User: The target is endoribonuclease YbeY from Pseudomonadota: MIQLDLINEVNLPAPDSAQFQNWLNQVAKKLNMTGDVCIKIVDEAESQELNKIYREQDKPTNVLSFPSEIPDFVESSHLGDLAICAPIVEQEAQEQNKNINDHWAHLTIHGCLHLLGYDHIEDTQAETMEALEIELLAELGIENPYLNNI

The starting minibinder is: MRSRRRRTAESARLRSSLVRLLRAALEHLRGSDPSSNFWAYFYLRQAARIAVYYFDRDDVDELRDMKEKLIGGRGREEVEYDLEKLLEELER

Backbone model:
């Protein structure tokens, strides 16, 4: 339902494309949609440069979402690209005592929802997006990631 | 001369969008920061998706080949040259 193009040029430890595909298919099924997405696995240096250019924040971050710039008059299913910083995902999973694959699933779904236009700027929007994330993760057998944020 | 273009008002908008995406990709190929290949690939992927509505299959395959060369990190100069030539043809 969502086709994946996975790029991991530096061979960082990360899920394989079948794992990413399973998580993206869950989003597609829940939202009754189709599309395609590119996920690039990046190191901290590339994440920092992307974040600096795109969000004006000179630091690495766990996931960045780059929505498609294809104009609306073109019938295209391309959602955009995600840049996921594998070292930061691993660090966060360790620090938060989360299963590494569960944390990857959460961040992948989170980034995908951003490409679809969800955000968490306002409290109401954040509650809507988080509720959807919790539902998607529960269908994957993954515990609510927001329960341990105390 | 080969017929590479559709003749509609939508075709003009498609051509303009292709030029914009391809030019953005070229500008990033000429850069040398750590994210240059990400951005070049980002814009080439999108250009290839639009190209199916504007070009014949041979030209679409050319764009896909450029994209694949960037993934491997080889052929960056070849891709830059080929992209410059394609833009010259589109802007002629």
């Amino acid at each position: 339902m969502i086709q994946l193009d996975l790029i991991n040029e530096v061979n960082l430890p990360a899920p394989d494309s079948a794992q990413f595909q399973n998580w993206l298919n869950q989003v597609a099924k829940k939202l009754n949609m189709t599309g395609d997405v590119c996920i690039k696995i990046v190191d901290e240096a590339e994440s920092q440069e992307l974040n600096k250019i795109y969000r004006e924040q000179d630091k690495p971050t766990n996931v960045l979402s780059f929505p498609s710039e294809i104009p609306d008059f073109v019938e295209s299913s391309h959602l955009g690209d995600l840049a996921i910083c594998a070292p930061i995902v691993e660090q966060e999973a360790q620090e938060q005592n989360k299963n590494i694959n569960d944390h990857w699933a959460h961040l992948t779904i989170h980034g995908c929802l951003h490409l679809l236009g969800y955000d968490h700027i306002e409290d109401t929007q954040a509650e809507t997006m988080e509720a959807l994330e919790i539902e998607l993760l529960a269908e994957l057998g993954i515990e609510n990631p927001y329960l341990n944020n105390i | 001369m080969r017929s590479r273009r559709r003749r509609t008002a939508e075709s003009a908008r498609l051509r303009s969008s292709l030029v914009r995406l391809l030019r953005a990709a070229l500008e990033h190929l000429r850069g040398s920061d750590p994210s240059s290949n990400f951005w070049a690939y980002f814009y080439l992927r999108q250009a290839a998706r639009i190209a199916v509505y504007y070009f014949d299959r041979d030209d679409v395959d050319e764009l896909r080949d450029m994209k694949e060369k960037l993934i491997g990190g080889r052929g960056r100069e070849e891709v830059e040259y080929d992209l410059e030539k394609l833009l010259e043809e589109l802007e002629r």

Where do they meet?

Advisor: The binder's second helix lies across target strand residues, including Asp5, Cys38, Phe66 and Asp81, between a helix bearing Leu50 and a loop running from Ser68 to His78. Its first helix also touches that loop. All structures and binding outcomes here are computed predictions, not measurements.

User: What does Ser35Met do to the binder?

Advisor: The mutant is predicted to bind much more weakly. Ser35, in the loop before the second helix, rests against target Glu49 and Leu50. Methionine may be too bulky there, though no reliable pose emerges to show it.

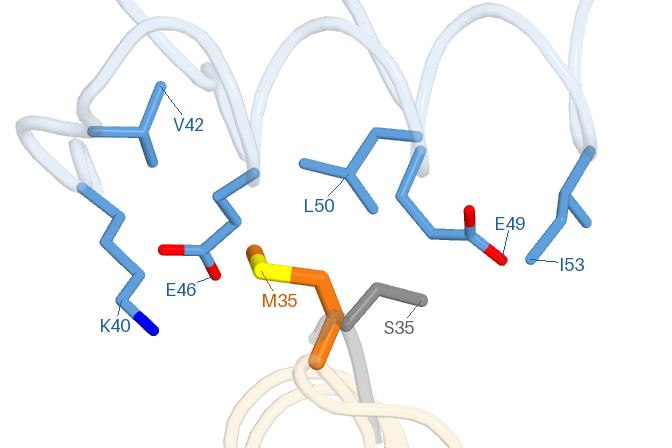
Ser35Met overlaid on the parent's pose near target Glu49 and Leu50, with the old side chain gray, the new orange and target residues blue. Here and below, any dashes link polar atoms that lie close in one sampled model; the discussion ignores those that don't recur across predictions.

User: And Phe38Glu?

Advisor: It is predicted to impair binding severely. The second helix's Phe38 sits against target Lys40, Leu50 and Phe66. The mutant's placement is uncertain, but a charge probably suits this largely greasy patch poorly.

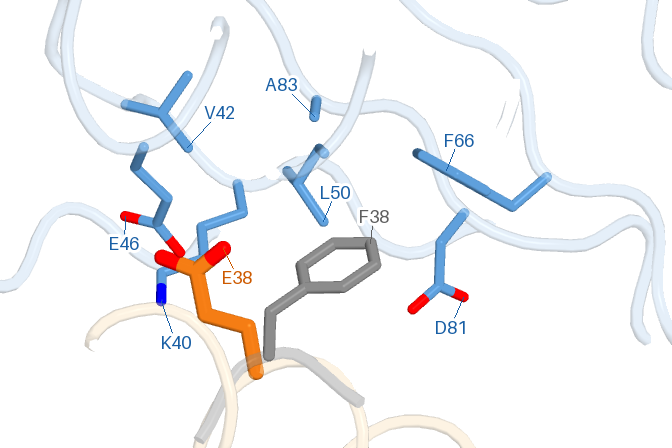
Phe38Glu overlaid on the parent's pose, with target Lys40, Leu50 and Phe66.

User: What about Phe38Tyr?

Advisor: This too is a far poorer predicted binder, with no dependable pose. Tyrosine adds only a hydroxyl, suggesting little tolerance for extra size or polarity here.

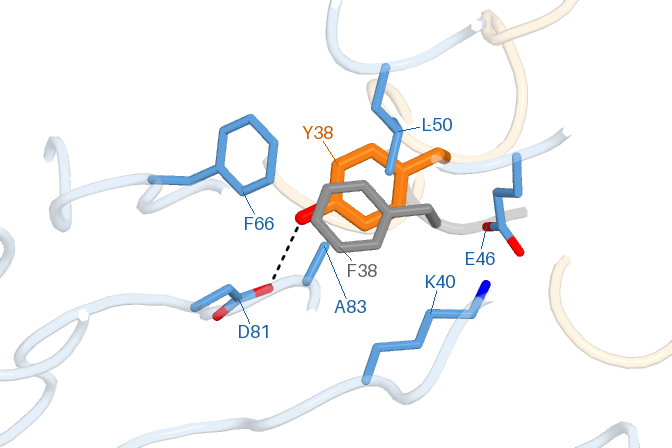
Phe38Tyr beside target Lys40, Leu50 and Phe66.

User: Does Arg64Glu change anything?

Advisor: Predicted binding is about the same. Neither side chain at this third-helix position keeps contact with the target, so the parent sequence stays.

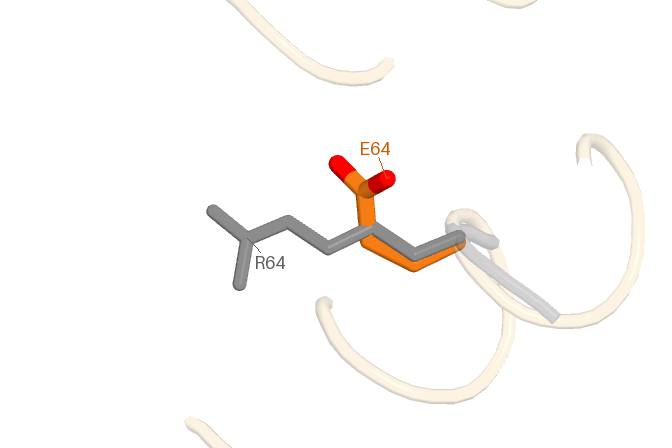
Arg64Glu, with no target residue close enough to draw.

User: How do Arg13Leu, Tyr41Ser and Arg45Asn fare together?

Advisor: The mutant is expected to be a much weaker binder, and its pose is unresolved. In the parent sequence, Arg13 leans on target Phe73, Tyr41 hydrogen-bonds to target Asp5, and Arg45 pairs with target Asp5, Asp36 and Asp81. Losing these polar links could explain it, but no mutation is isolated.

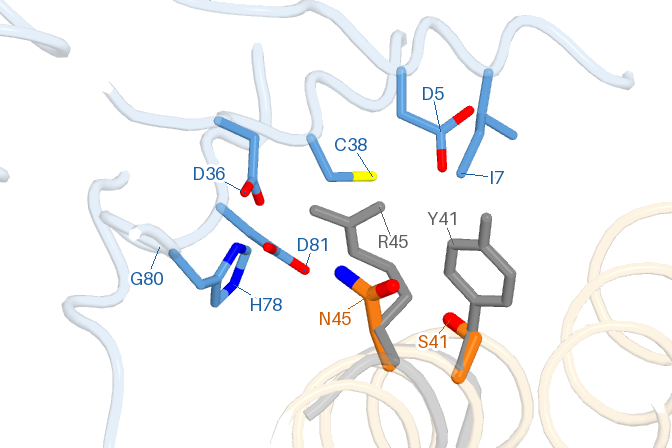
Arg45Asn and Tyr41Ser near target Asp5, Asp36 and Asp81.

User: What about Pro34Ile?

Advisor: It is predicted to improve binding and joins the parent sequence. This loop position shifts its contact from target Glu49 to Glu46. Isoleucine may fit the target helix better, or replacing proline may relax the loop.

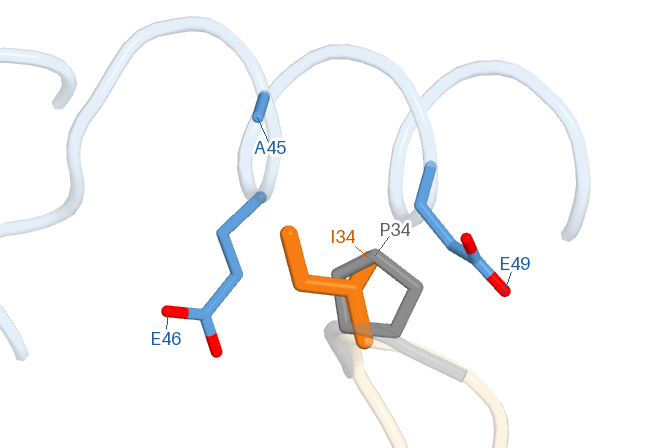
Pro34Ile beside target Ala45, Glu46 and Glu49.

User: And Arg13Ile, Tyr41Met and Arg45Leu?

Advisor: Together they are predicted to impair binding greatly, leaving no trustworthy pose. Hydrophobic side chains cannot replace the bonds from Tyr41 and Arg45 to the target's aspartates, although the change at 13 may also contribute.

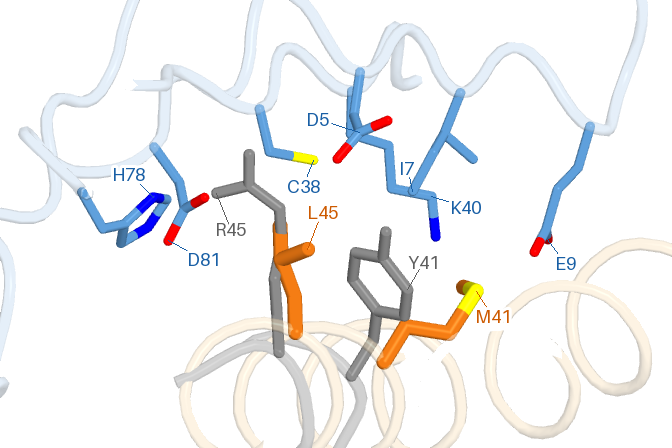
Arg45Leu and Tyr41Met near target Asp5, Cys38 and Asp81.

User: What happens with Ile34Arg, Tyr43Phe and Ile50Leu?

Advisor: The mutant is predicted to bind far more weakly. Arg34 touches target Ala45 instead of Glu46, Phe43 lacks the hydroxyl that bonded to target Glu69, and Leu50 trades target Ile70 for Val74. Any of these could matter.

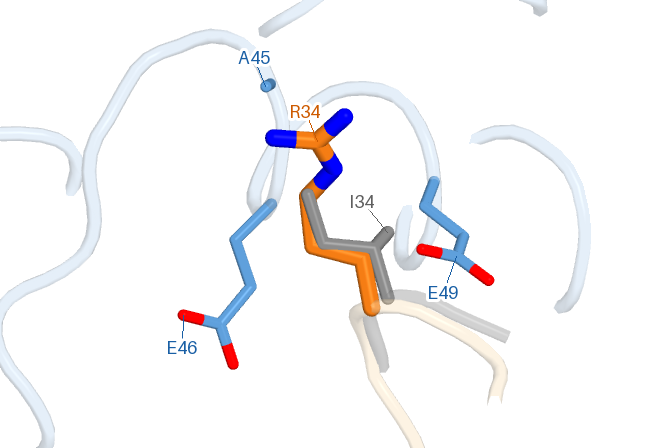
Ile34Arg beside target Ala45, Glu46 and Glu49.

User: What does Arg49Ala do?

Advisor: It gives a better predicted binder and is carried forward. The second helix loses a salt bridge to target Asp36 and a hydrogen bond to Ser77, and alanine only grazes the target loop. However, binder Leu14 and Tyr53 gain contacts with target Val74 and Glu75, so a smaller residue may let that loop settle.

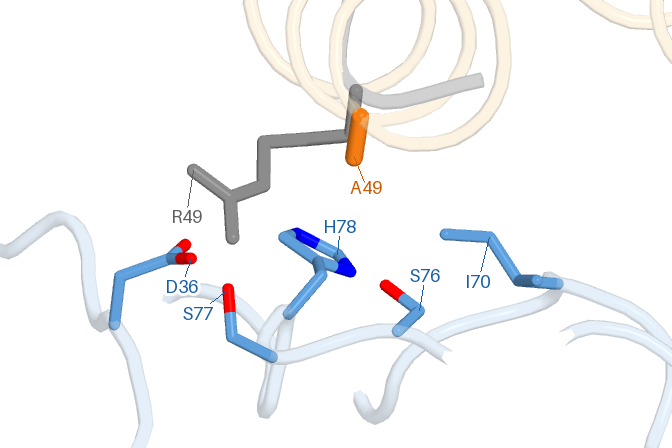
Arg49Ala near target Asp36, Ile70, Ser76 and His78.

User: How about Phe42Tyr, Ile71Lys and Gly73Leu?

Advisor: This mutant is predicted to bind more tightly and becomes the parent sequence. Tyr42 keeps the ring's contacts with target Phe66, Glu69 and Asp81, adding a hydrogen bond to the backbone of target Pro67. Lys71, on the third helix, takes over the salt bridge to target Asp5 from Arg45, while nearby Leu73 rests on target Glu9. Their individual contributions are unknown.

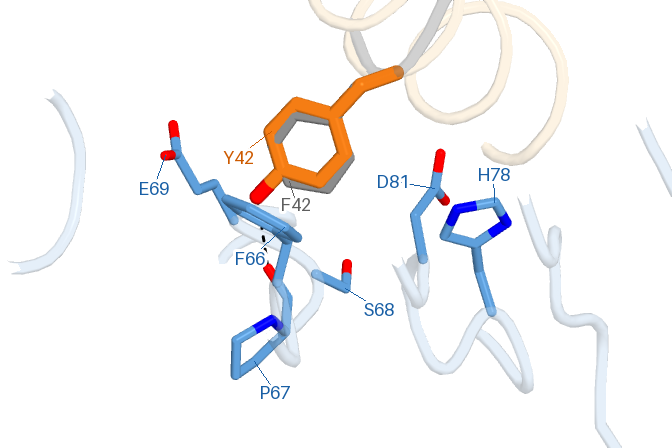
Phe42Tyr among target Phe66, Pro67, Glu69 and Asp81.

User: And Ala24Lys, Ala49Ser and Asp59Val?

Advisor: Predicted binding is essentially unchanged, so they are not kept. Lys24 gains a salt bridge to target Glu69, Ser49 hydrogen-bonds to target Ser76, and Val59 stays clear of the target. Lost contacts with target Ser68, Pro71 and Val74 may offset the gains.

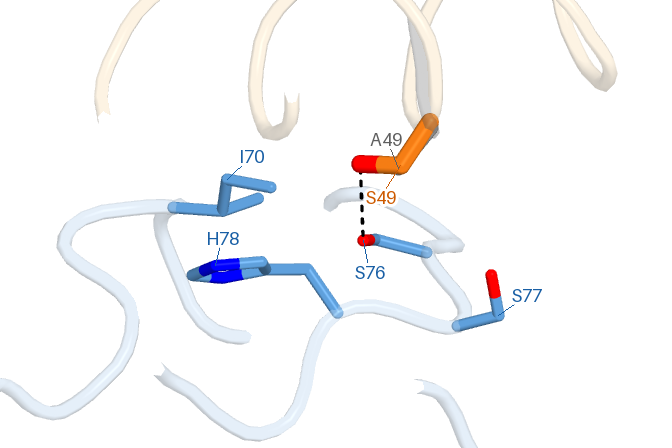
Ala49Ser near target Ser76 and His78.

User: What about Arg20Lys, Phe38Met and Gln46Met?

Advisor: A much weaker binder is expected, with no reliable placement. The parent's Arg20 forms a salt bridge with target Glu69, and both it and Gln46 hydrogen-bond to that residue's backbone. Disturbing those bonds or removing the Phe38 ring could be responsible.

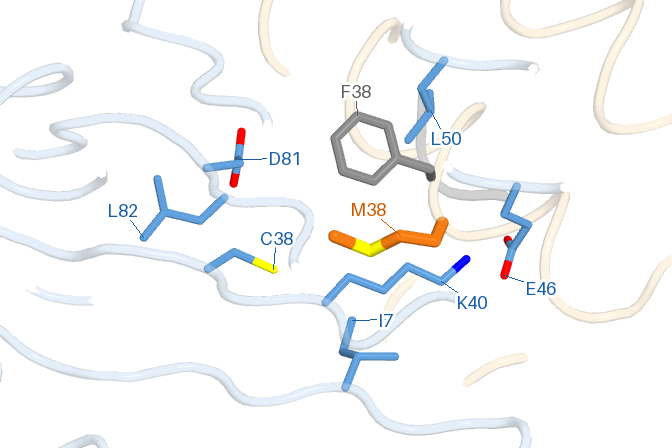
Phe38Met near target Lys40, Leu50 and Asp81.

User: What does Ala49Gln do?

Advisor: It is predicted to impair binding. Gln49 touches target Ile70 as well as His78, but binder Gln46 loses its contact with His78. As with arginine, a long side chain may crowd the loop.

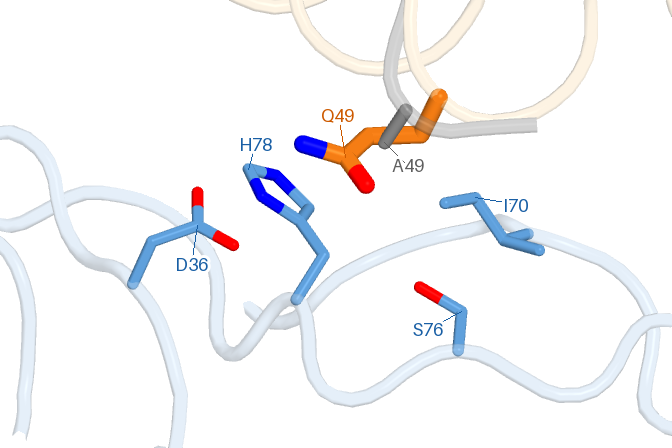
Ala49Gln beside target Ile70 and His78.

User: And Tyr41Asn, Arg45Gln and Lys71Ile?

Advisor: The result is a far poorer predicted binder. Asn41 only brushes the target's strands, Gln45 loses the salt bridges to target Asp36 and Asp81, and Ile71 loses the one to target Asp5. New links to Asp5 from binder Gln45 and Lys67 apparently cannot compensate.

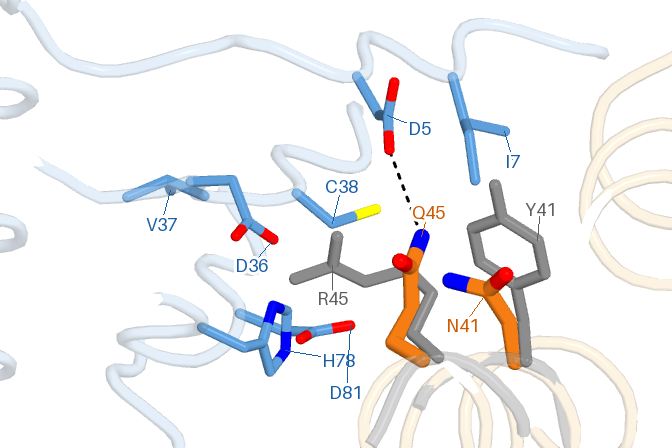
Arg45Gln and Tyr41Asn near target Asp5, Asp36 and Asp81.

User: How do Tyr43Asn, Arg45Ser and Ile50Val fare?

Advisor: The mutant is predicted to bind more weakly. Asn43 leaves target Glu69, Ser45 touches only target His78, and Val50 keeps target Ile70 but loses Val74. The drop is milder than in the other mutants replacing Arg45, all of which also changed Tyr41, hinting that the tyrosine matters too.

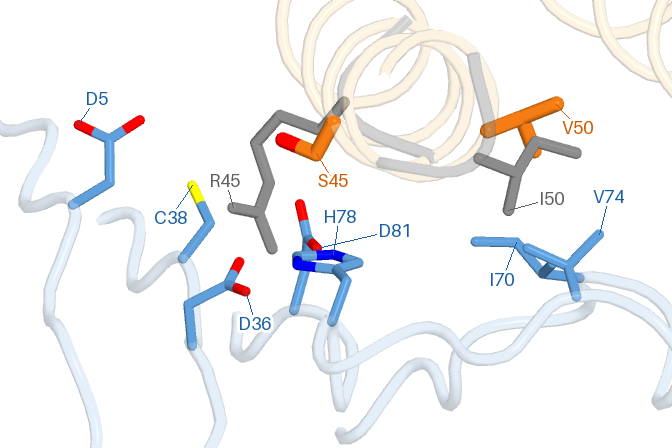
Arg45Ser and Ile50Val near target Asp36, Ile70, Val74 and Asp81.

User: What about Arg13Asn?

Advisor: It is expected to be a weaker binder. Both side chains at this first-helix position touch target Phe73, so the contacts do not explain the difference.

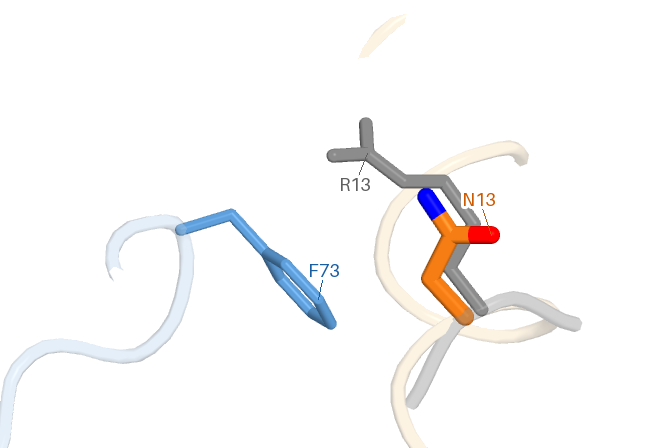
Arg13Asn beside target Phe73.

User: Which design is best overall?

Advisor: The one carrying Pro34Ile, Phe42Tyr, Arg49Ala, Ile71Lys and Gly73Leu is predicted to bind far more tightly than the start, with a confidently modelled interface.

Its sequence is: MRSRRRRTAESARLRSSLVRLLRAALEHLRGSDISSNFWAYYYLRQAAAIAVYYFDRDDVDELRDMKEKLKGLRGREEVEYDLEKLLEELER

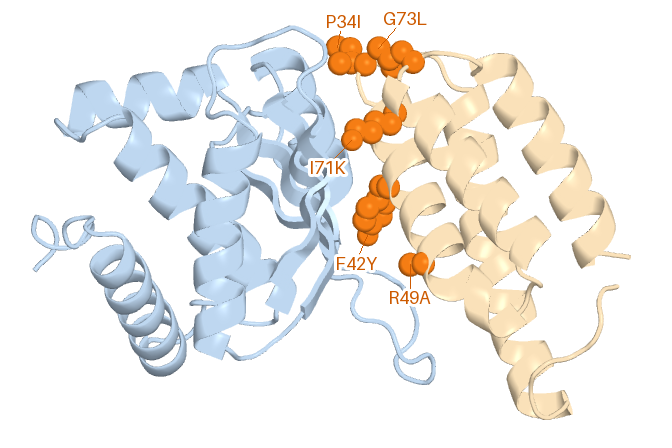
The final complex, with the target pale blue, the binder pale orange and side chains differing from the start as orange spheres.

User: What does this target want from a binder?

Advisor: The predictions favor aromatic rings on the second helix, with Phe38, Trp39 and Tyr42 around target Phe66, though Trp39 is never varied. They also favor Tyr41, Arg45 and Lys71 facing the target's aspartates, and Arg20 and Gln46 holding the backbone of target Glu69, although that evidence comes from combined mutations.

Single mutations support serine at binder position 35, alanine at 49, isoleucine at 34 and arginine at 13. The changes to avoid are bulk at 35, long side chains at 49, polar replacements for Phe38, and stripping away the groups that bond to the target's acidic patch.